# Designing a minibinder against Kocuria rosea terminase

The target is terminase from Kocuria rosea, possibly a single domain of it.

Target sequence: MPELKDAAQETAHEKRRAPRGLGDDGRKLWSSIVKDFELTESEAVILEEAARCRDRIKQLRTVVDAEGVTVMSPQGVKAHPALVEERNQRKLVGQLLASMRLPDLEDEQGTNSRGFYRPRAV

Starting binder: SEELKQLLKAAALIVAAAYAFGLIDEKTFEELMEFLRGAAKEPPSEEERKLWDEFSRLMDELKDASPEERIELYKKMLEVLKKIAEIRKRRRQ

A model of the two together, with the target as the first chain:
Amino acid sequence: MPELKDAAQETAHEKRRAPRGLGDDGRKLWSSIVKDFELTESEAVILEEAARCRDRIKQLRTVVDAEGVTVMSPQGVKAHPALVEERNQRKLVGQLLASMRLPDLEDEQGTNSRGFYRPRAV
Amino acid sequence: SEELKQLLKAAALIVAAAYAFGLIDEKTFEELMEFLRGAAKEPPSEEERKLWDEFSRLMDELKDASPEERIELYKKMLEVLKKIAEIRKRRRQ
Repeated sequence: MPELKDAAQETAHEKRRAPRGLGDDGRKLWSSIVKDFELTESEAVILEEAARCRDRIKQLRTVVDAEGVTVMSPQGVKAHPALVEERNQRKLVGQLLASMRLPDLEDEQGTNSRGFYRPRAV
Repeated sequence: SEELKQLLKAAALIVAAAYAFGLIDEKTFEELMEFLRGAAKEPPSEEERKLWDEFSRLMDELKDASPEERIELYKKMLEVLKKIAEIRKRRRQ
């Protein structure tokens, strides 16, 4: 929903707004970064996913704390589904880390175009 | 400089993702973020600069790393950041 383009130019140094729906842990993580750093759009997407993962992990951990690490099923005692989902959330963050490309400090030359270029042999 | 700002931002994103992934706890996350904030305002010592050079070399390795190699590189980069933060923490005494 990019209907706020006109408002985004109000102050060039204004910090990015937190994504909607962040809980305490997610907002804390988000604010800790954007307080001191201006993010590109791709960097903000990564940070948002990390923040949402923190909130989900906290929610899942709260459920486990209240219900214990196991549940009864028709097949007997099993690990609580929230533990399984917590592990999946941590895997998602790991995949985001593995996919992250850091800023190219030499961006004046090879990555300014939208196209792919074959590397030069030097 | 612009290069230092980008390096510190990359470090902050790695720290944030590491915390979200569970590689570091909240206390360590807050300590590292405080360290990065200070590094943006105070120039590094010669010892710290050598470690930032190592961090930068690890960053360059990420460009061609496989997903499995990136995870290990991020862990090494976190170790370097912890060393720099420890040096700076001791000098505040």

Every structure and binding outcome here comes from computation, not measurement.

## Mutant 1: A20W, F21N, Y74L

Binder Ala20 touches target Ala50, Arg54 and Val93, and binder Phe21 lies against target Arg90, Lys91, Val93 and Gly94. Binder Tyr74 meets target Ala98 and hydrogen-bonds to the Leu97 backbone. Are these substitutions likely to strengthen binding?

Prediction: No, they probably weaken it. The binder shifts, Trp20 loses Arg54, Asn21 has only a backbone hydrogen bond to Arg90, and Leu74 makes no steady contact. Lost packing may explain the result, but no single substitution can be blamed.

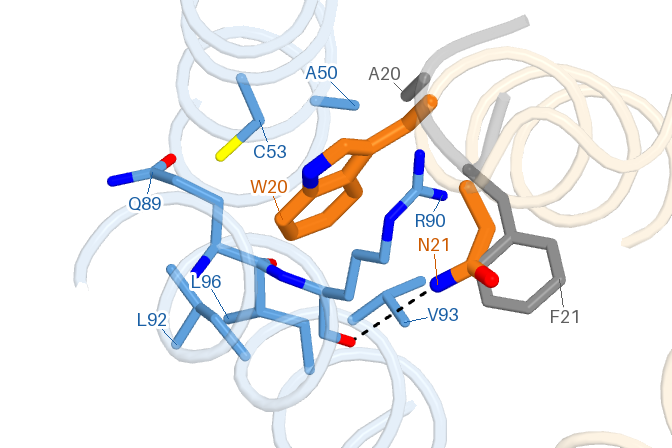
A20W and F21N near target Ala50, Arg90 and Val93, with old side chains gray, new ones orange and target residues blue. Each close-up shows one of several predicted models, with close polar atoms joined by dashes; the discussion ignores those that don't recur across predictions.

## Mutant 2: F29Q

Binder Phe29, in helix 2, rests on target Leu29 and Ser32. Claim: F29Q binds better than the starting design. Agree or disagree?

Prediction: Disagree; it binds worse. Gln29 hydrogen-bonds to Ser32 but leaves Leu29, and the binder shifts. One polar bond apparently cannot replace the ring's nonpolar contact.

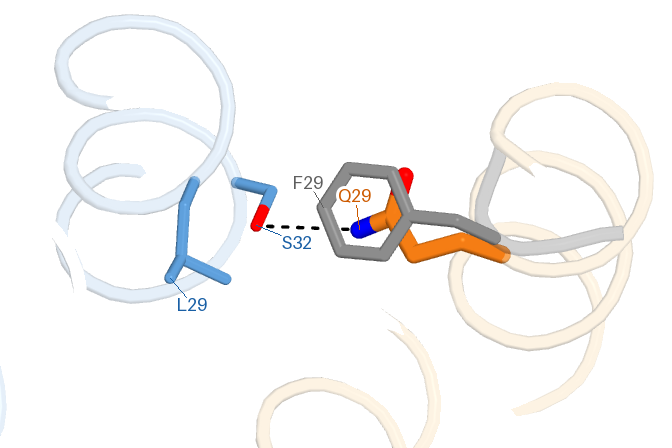
F29Q with target Leu29 and Ser32.

## Mutant 3: A16Y

Binder Ala16, in helix 1, touches target Ile33. Is A16Y a stronger or weaker binder than the starting design?

Prediction: Much weaker. No reliable complex emerges. Alanine probably fits a space too tight for a ring.

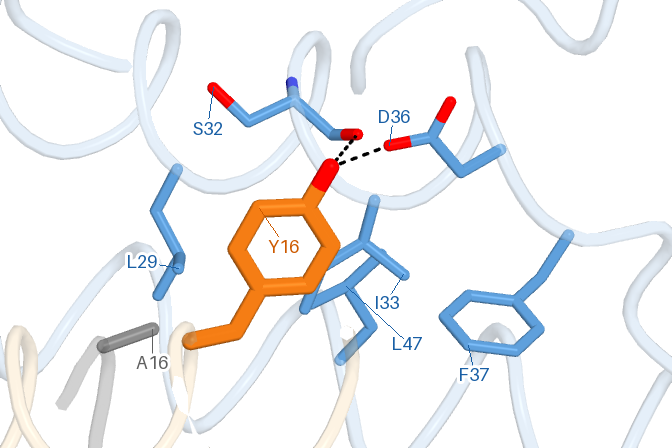
A16Y among target Leu29, Ile33, Phe37 and Leu47.

## Mutant 4: A16F, K63Q

Binder Ala16 sits against target Ile33, while binder Lys63 only grazes target Asp104. Is this pair likely to strengthen binding?

Prediction: No, it probably weakens it greatly. The binder cannot be placed with confidence. Given the tyrosine result, bulk at position 16 is the likelier cause.

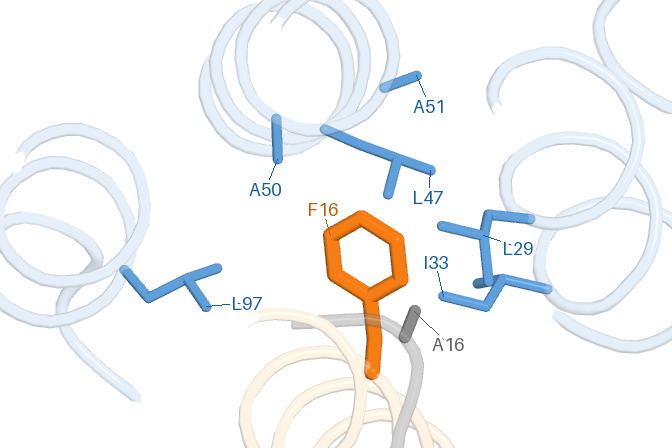
A16F among target Leu29, Ile33, Leu47 and Leu97.

## Mutant 5: M77F

Binder Met77, in helix 4, has no lasting contact with the target. Claim: M77F binds better than the starting design. Agree or disagree?

Prediction: Agree, it binds better, and M77F is carried forward. Phe77 makes no steady contact either, yet the binder shifts. Its Glu3, Leu7 and Ala10 gain target Pro103, Leu102 and Met100, respectively, while contacts with target Phe37, Leu39 and Leu97 are lost. The effect seems indirect, perhaps through the packing of the binder's own helices.

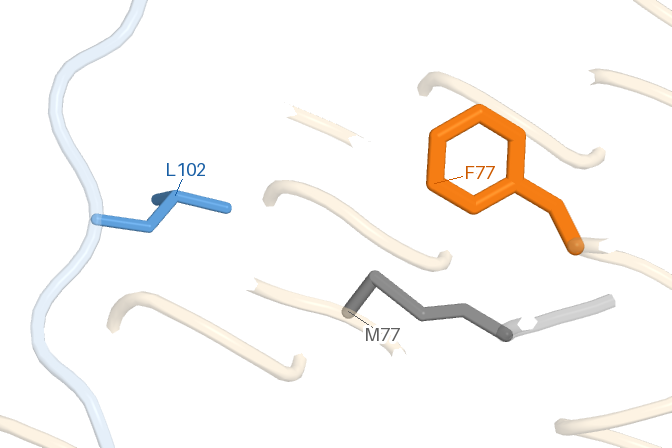
M77F with target Leu102.

## Mutant 6: E3W, A16I

Binder Glu3 now touches target Pro103, and binder Ala16 meets target Leu29 and Ile33. Is this mutant stronger or weaker than the best design so far?

Prediction: Much weaker, with no trustworthy binding mode. Branched isoleucine may crowd position 16 as the rings seem to, though Trp3 could contribute.

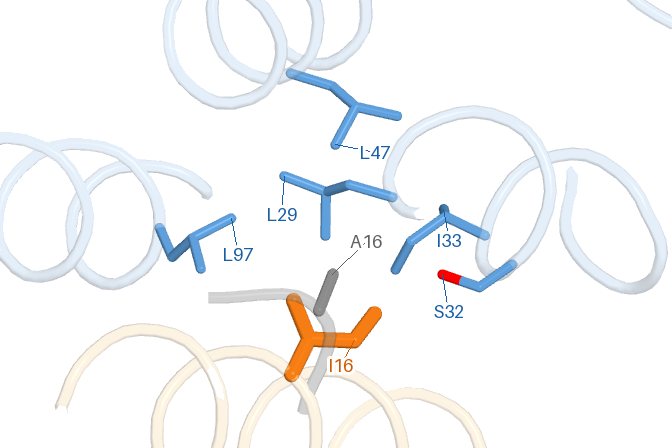
A16I among target Leu29, Ser32, Ile33 and Leu47.

## Mutant 7: P44L, F55H

Binder Pro44, in a loop, brushes target Leu105, and binder Phe55 leans on target Leu102. Are these substitutions likely to strengthen binding?

Prediction: No, they probably weaken it. Neither new residue holds a contact, and the binder shifts, losing the three helix 1 contacts gained with M77F. The more polar histidine may suit Leu102 poorly, or the loop may miss its rigid proline.

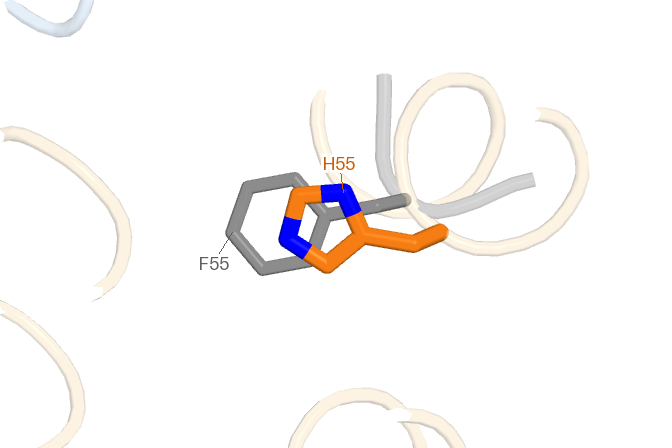
F55H, with the old binder overlaid on the new pose and no target residue near enough to draw.

## Mutant 8: A20N, F29Y

Binder Ala20 touches target Ala50 and Arg54, and binder Phe29 covers target Leu29, Ser32 and Ile33. Claim: this mutant beats the best design so far. Agree or disagree?

Prediction: Disagree; it binds far worse. No dependable complex forms. Both substitutions add size and polarity at largely nonpolar contacts, so either could be responsible.

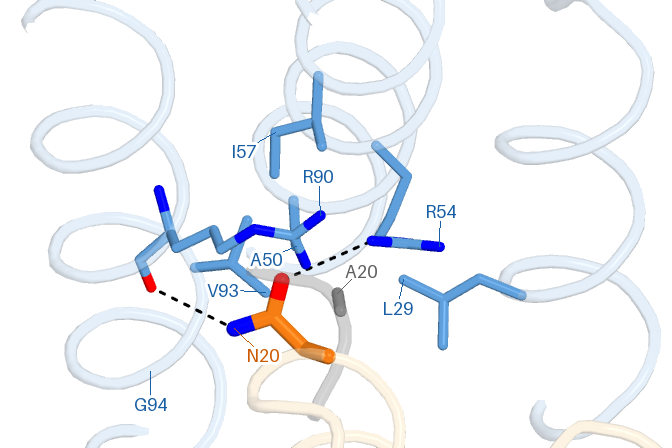
A20N near target Ala50, Arg54 and Val93.

## Mutant 9: G22N, R37K

Binder Gly22, in a loop, grazes target Arg61. Binder Arg37 forms a salt bridge with target Asp36 but lies near the like-charged Lys35. Is this mutant stronger or weaker than the best design so far?

Prediction: Stronger, and both substitutions are kept. Asn22 hydrogen-bonds to target Arg54, while Lys37 still touches Asp36 without the salt bridge or the nearby like charge. Binder Glu3 also reaches target Leu105. The new bond, reduced repulsion or both may account for the gain.

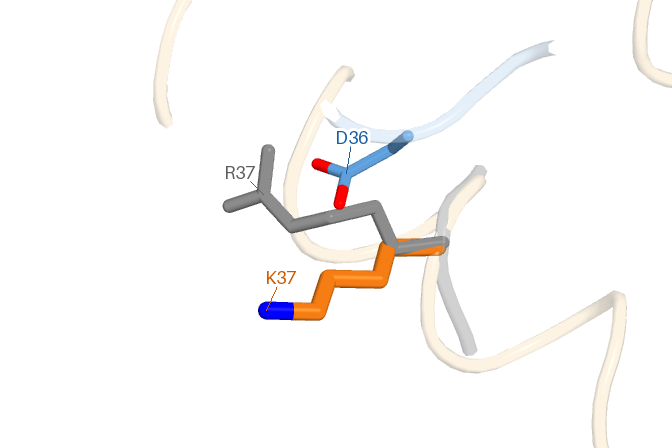
R37K with target Asp36.

## Mutant 10: F21E

Binder Phe21 lies against target Cys53, Arg90 and Val93. Is F21E likely to strengthen binding?

Prediction: No, it probably weakens it greatly. Glu21 only skims target Arg90, Lys91 and Gly94, and the binder shifts, losing contacts with target Ile33, Glu43 and Ala50. Despite the positive charges nearby, this site seems to need a nonpolar anchor.

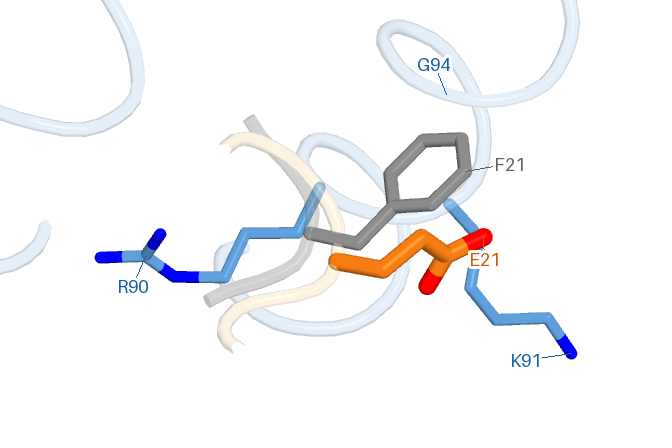
F21E near target Arg90, Lys91 and Gly94, with the old binder overlaid on the new pose.

## Mutant 11: E3D, M33Q, L62K

Binder Glu3 touches target Leu105, near the like-charged Glu108. Binder Met33 contacts target Ile33 and Phe37, and binder Leu62 contacts target Leu97 and Ala98. Claim: this mutant beats the best design so far. Agree or disagree?

Prediction: Disagree; it binds far worse. The binder shifts, and Asp3 meets target Phe116. Gln33 hardly reaches the target, and Lys62 has no steady partner. Making two hydrophobic contacts polar is the probable cost.

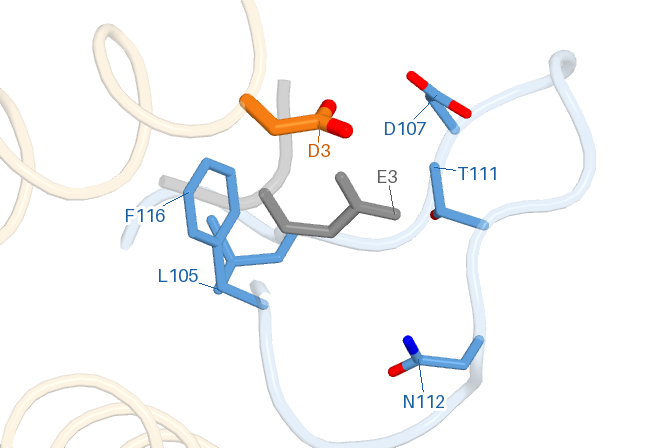
E3D near target Leu105, Asp107 and Phe116.

## Mutant 12: E3D

Here only binder Glu3 changes, beside target Leu105 and Glu108. Is E3D stronger or weaker than the best design so far?

Prediction: Neither, about on par, and it is not kept. Asp3 touches target Pro103 instead. Position 3 seems to tolerate the shorter acid, which points to M33Q, L62K or both for the previous loss.

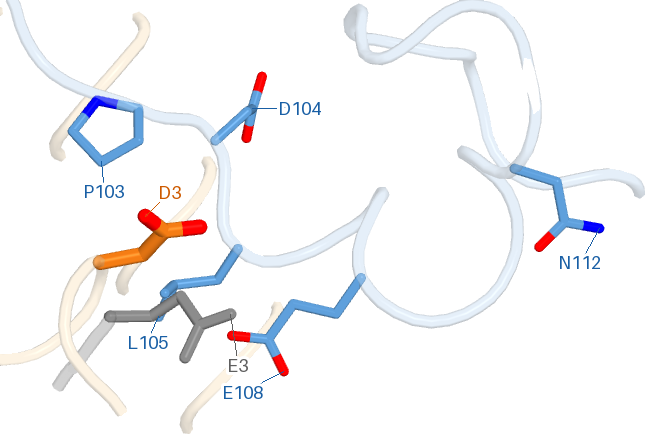
E3D near target Pro103, Leu105 and Glu108.

## Mutant 13: A20P, F29W, E30P

Binder Ala20 meets target Ala50 and Arg54, binder Phe29 covers target Leu29, Ser32 and Ile33, and binder Glu30 has no steady partner. Are these substitutions likely to strengthen binding?

Prediction: No, they probably weaken it greatly. Pro20 contacts target Ile57 and Arg90 instead, Trp29 makes only glancing contact, and Pro30 makes none that lasts. Proline cannot donate a backbone hydrogen bond, so both helices may be distorted.

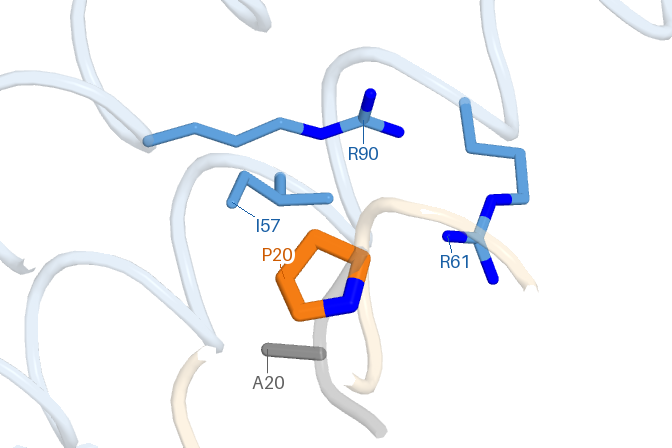
A20P near target Ile57, Arg61 and Arg90, with the old binder overlaid on the new pose.

## Mutant 14: F21E, M59F

Binder Phe21 contacts target Cys53, Arg90 and Val93, and binder Met59 contacts target Met100 and Leu102. Claim: this mutant beats the best design so far. Agree or disagree?

Prediction: Disagree; it binds far worse. Glu21 forms a salt bridge with Arg90, and Phe59 adds target Leu97. Neither gain appears to make up for losing the ring against Cys53 and Val93.

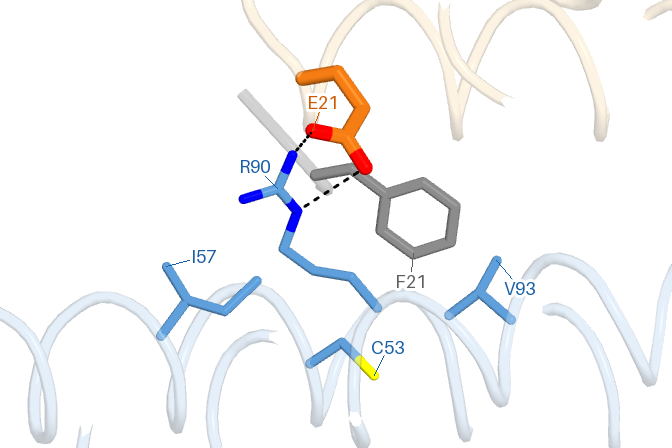
F21E with target Cys53, Arg90 and Val93.

## Mutant 15: F29V, L36Y, R49E

Binder Phe29 rests on target Leu29, Ser32 and Ile33. Binder Leu36 brushes target Phe37, and binder Arg49 has no lasting contact. Is this mutant stronger or weaker than the best design so far?

Prediction: Much weaker, with no convincing placement. Valine may be too short to replace the ring, although the other two substitutions could also matter.

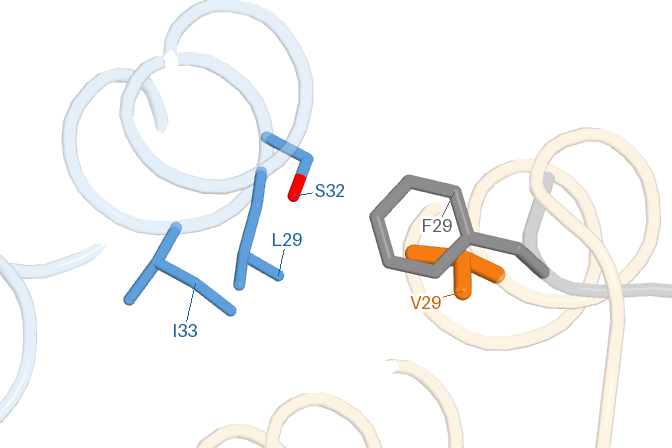
F29V with target Leu29, Ser32 and Ile33.

## Mutant 16: L13S, S45D

Binder Leu13 nestles among target Glu43, Leu47 and Met100, while binder Ser45 has no steady partner. Is this pair likely to strengthen binding?

Prediction: No, it probably weakens it greatly. No reliable complex emerges. Small, polar serine plausibly leaves a gap where leucine sat.

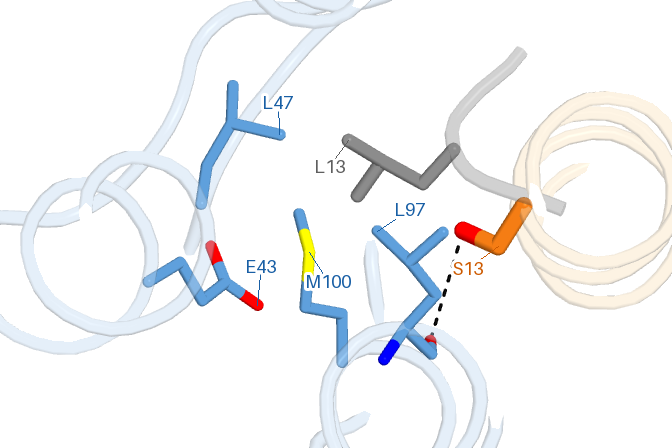
L13S among target Glu43, Leu47, Leu97 and Met100.

## Mutant 17: L7Q, L13I, N22G

Binder Leu7 touches target Leu105, binder Leu13 meets target Glu43, Leu47 and Met100, and binder Asn22 hydrogen-bonds to target Arg54. Claim: this mutant beats the best design so far. Agree or disagree?

Prediction: Disagree; it binds far worse, and its position on the target is uncertain. It removes a nonpolar side chain, reshapes another and gives up a hydrogen bond, so the cause cannot be isolated.

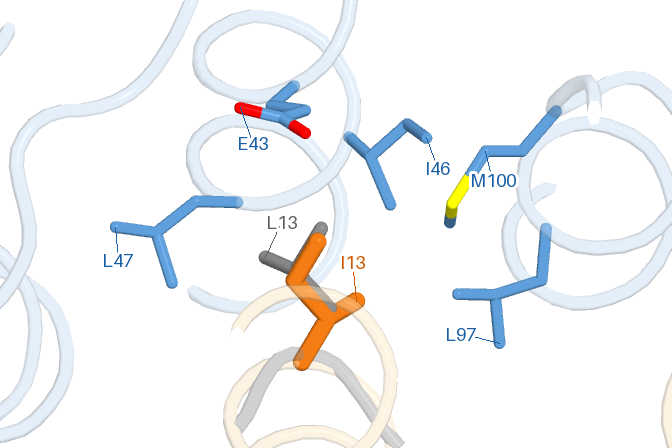
L13I near target Glu43, Ile46 and Leu47, with the mutant overlaid on the earlier design's pose.

## Mutant 18: E3V, N22M, K37A

Binder Glu3 touches target Leu105 near Glu108, binder Asn22 bonds to target Arg54, and binder Lys37 touches target Asp36. Is this mutant stronger or weaker than the best design so far?

Prediction: Stronger, and all three substitutions are kept. Val3 contacts target Pro103 and Leu105 with no charge to repel Glu108. Met22 lies along target Arg54, Ile57, Lys58 and Arg61, whose long side chains offer nonpolar surface, and Ala37 still touches Asp36. Binder Glu30 also gains a salt bridge with target Lys28. Broader packing and less repulsion probably help, but the credit cannot be divided.

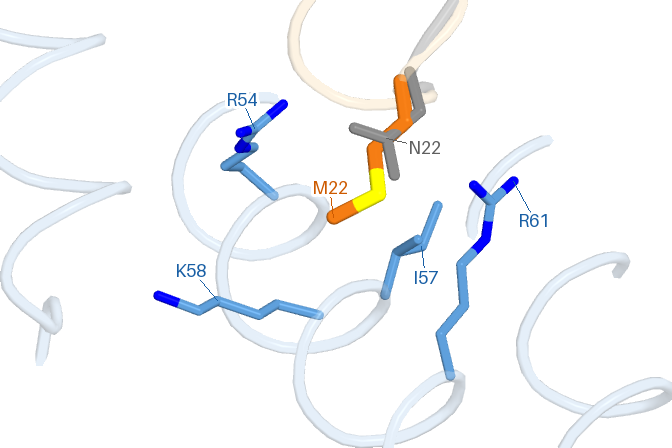
N22M with target Arg54, Ile57, Lys58 and Arg61.

## What the predictions favor

Mutant 18 is the best design overall, differing from the start by E3V, G22M, R37A and M77F. It is predicted to bind far better than the start, through a confidently modelled interface.

Final binder: SEVLKQLLKAAALIVAAAYAFMLIDEKTFEELMEFLAGAAKEPPSEEERKLWDEFSRLMDELKDASPEERIELYKKFLEVLKKIAEIRKRRRQ

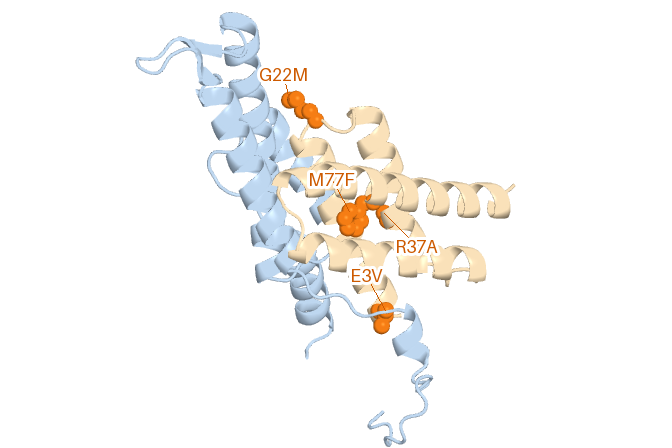
The final complex, with the target pale blue, the binder pale orange and side chains that differ from the start as orange spheres.

The predictions favor a mostly nonpolar binding face. In binder helix 1, that means leucine at 13 against target Ile46 and Leu47, small alanines at 16 and 20, and phenylalanine at 21 against target Cys53, Arg90 and Val93. In helix 2, binder Phe29 and Met33 cover target Leu29, Ile33 and Phe37, while binder Met59 and Leu62 in helix 3 cover target Leu97, Ala98, Met100 and Leu102.

Binder Lys9 pairs with target Glu43, and binder Glu26 and Glu30 with target Lys28. Valine at 3, methionine at 22 and alanine at 37 are favored as a group, and phenylalanine at 77 seems to help indirectly.

The predictions argue against bulk at 16 and against trading the rings at 21 or 29 for polar groups, even when a salt bridge or hydrogen bond results. On the weaker evidence of combined substitutions, they also discourage enlarging position 20, placing prolines within helices, and putting polar side chains at 13, 33 or 62.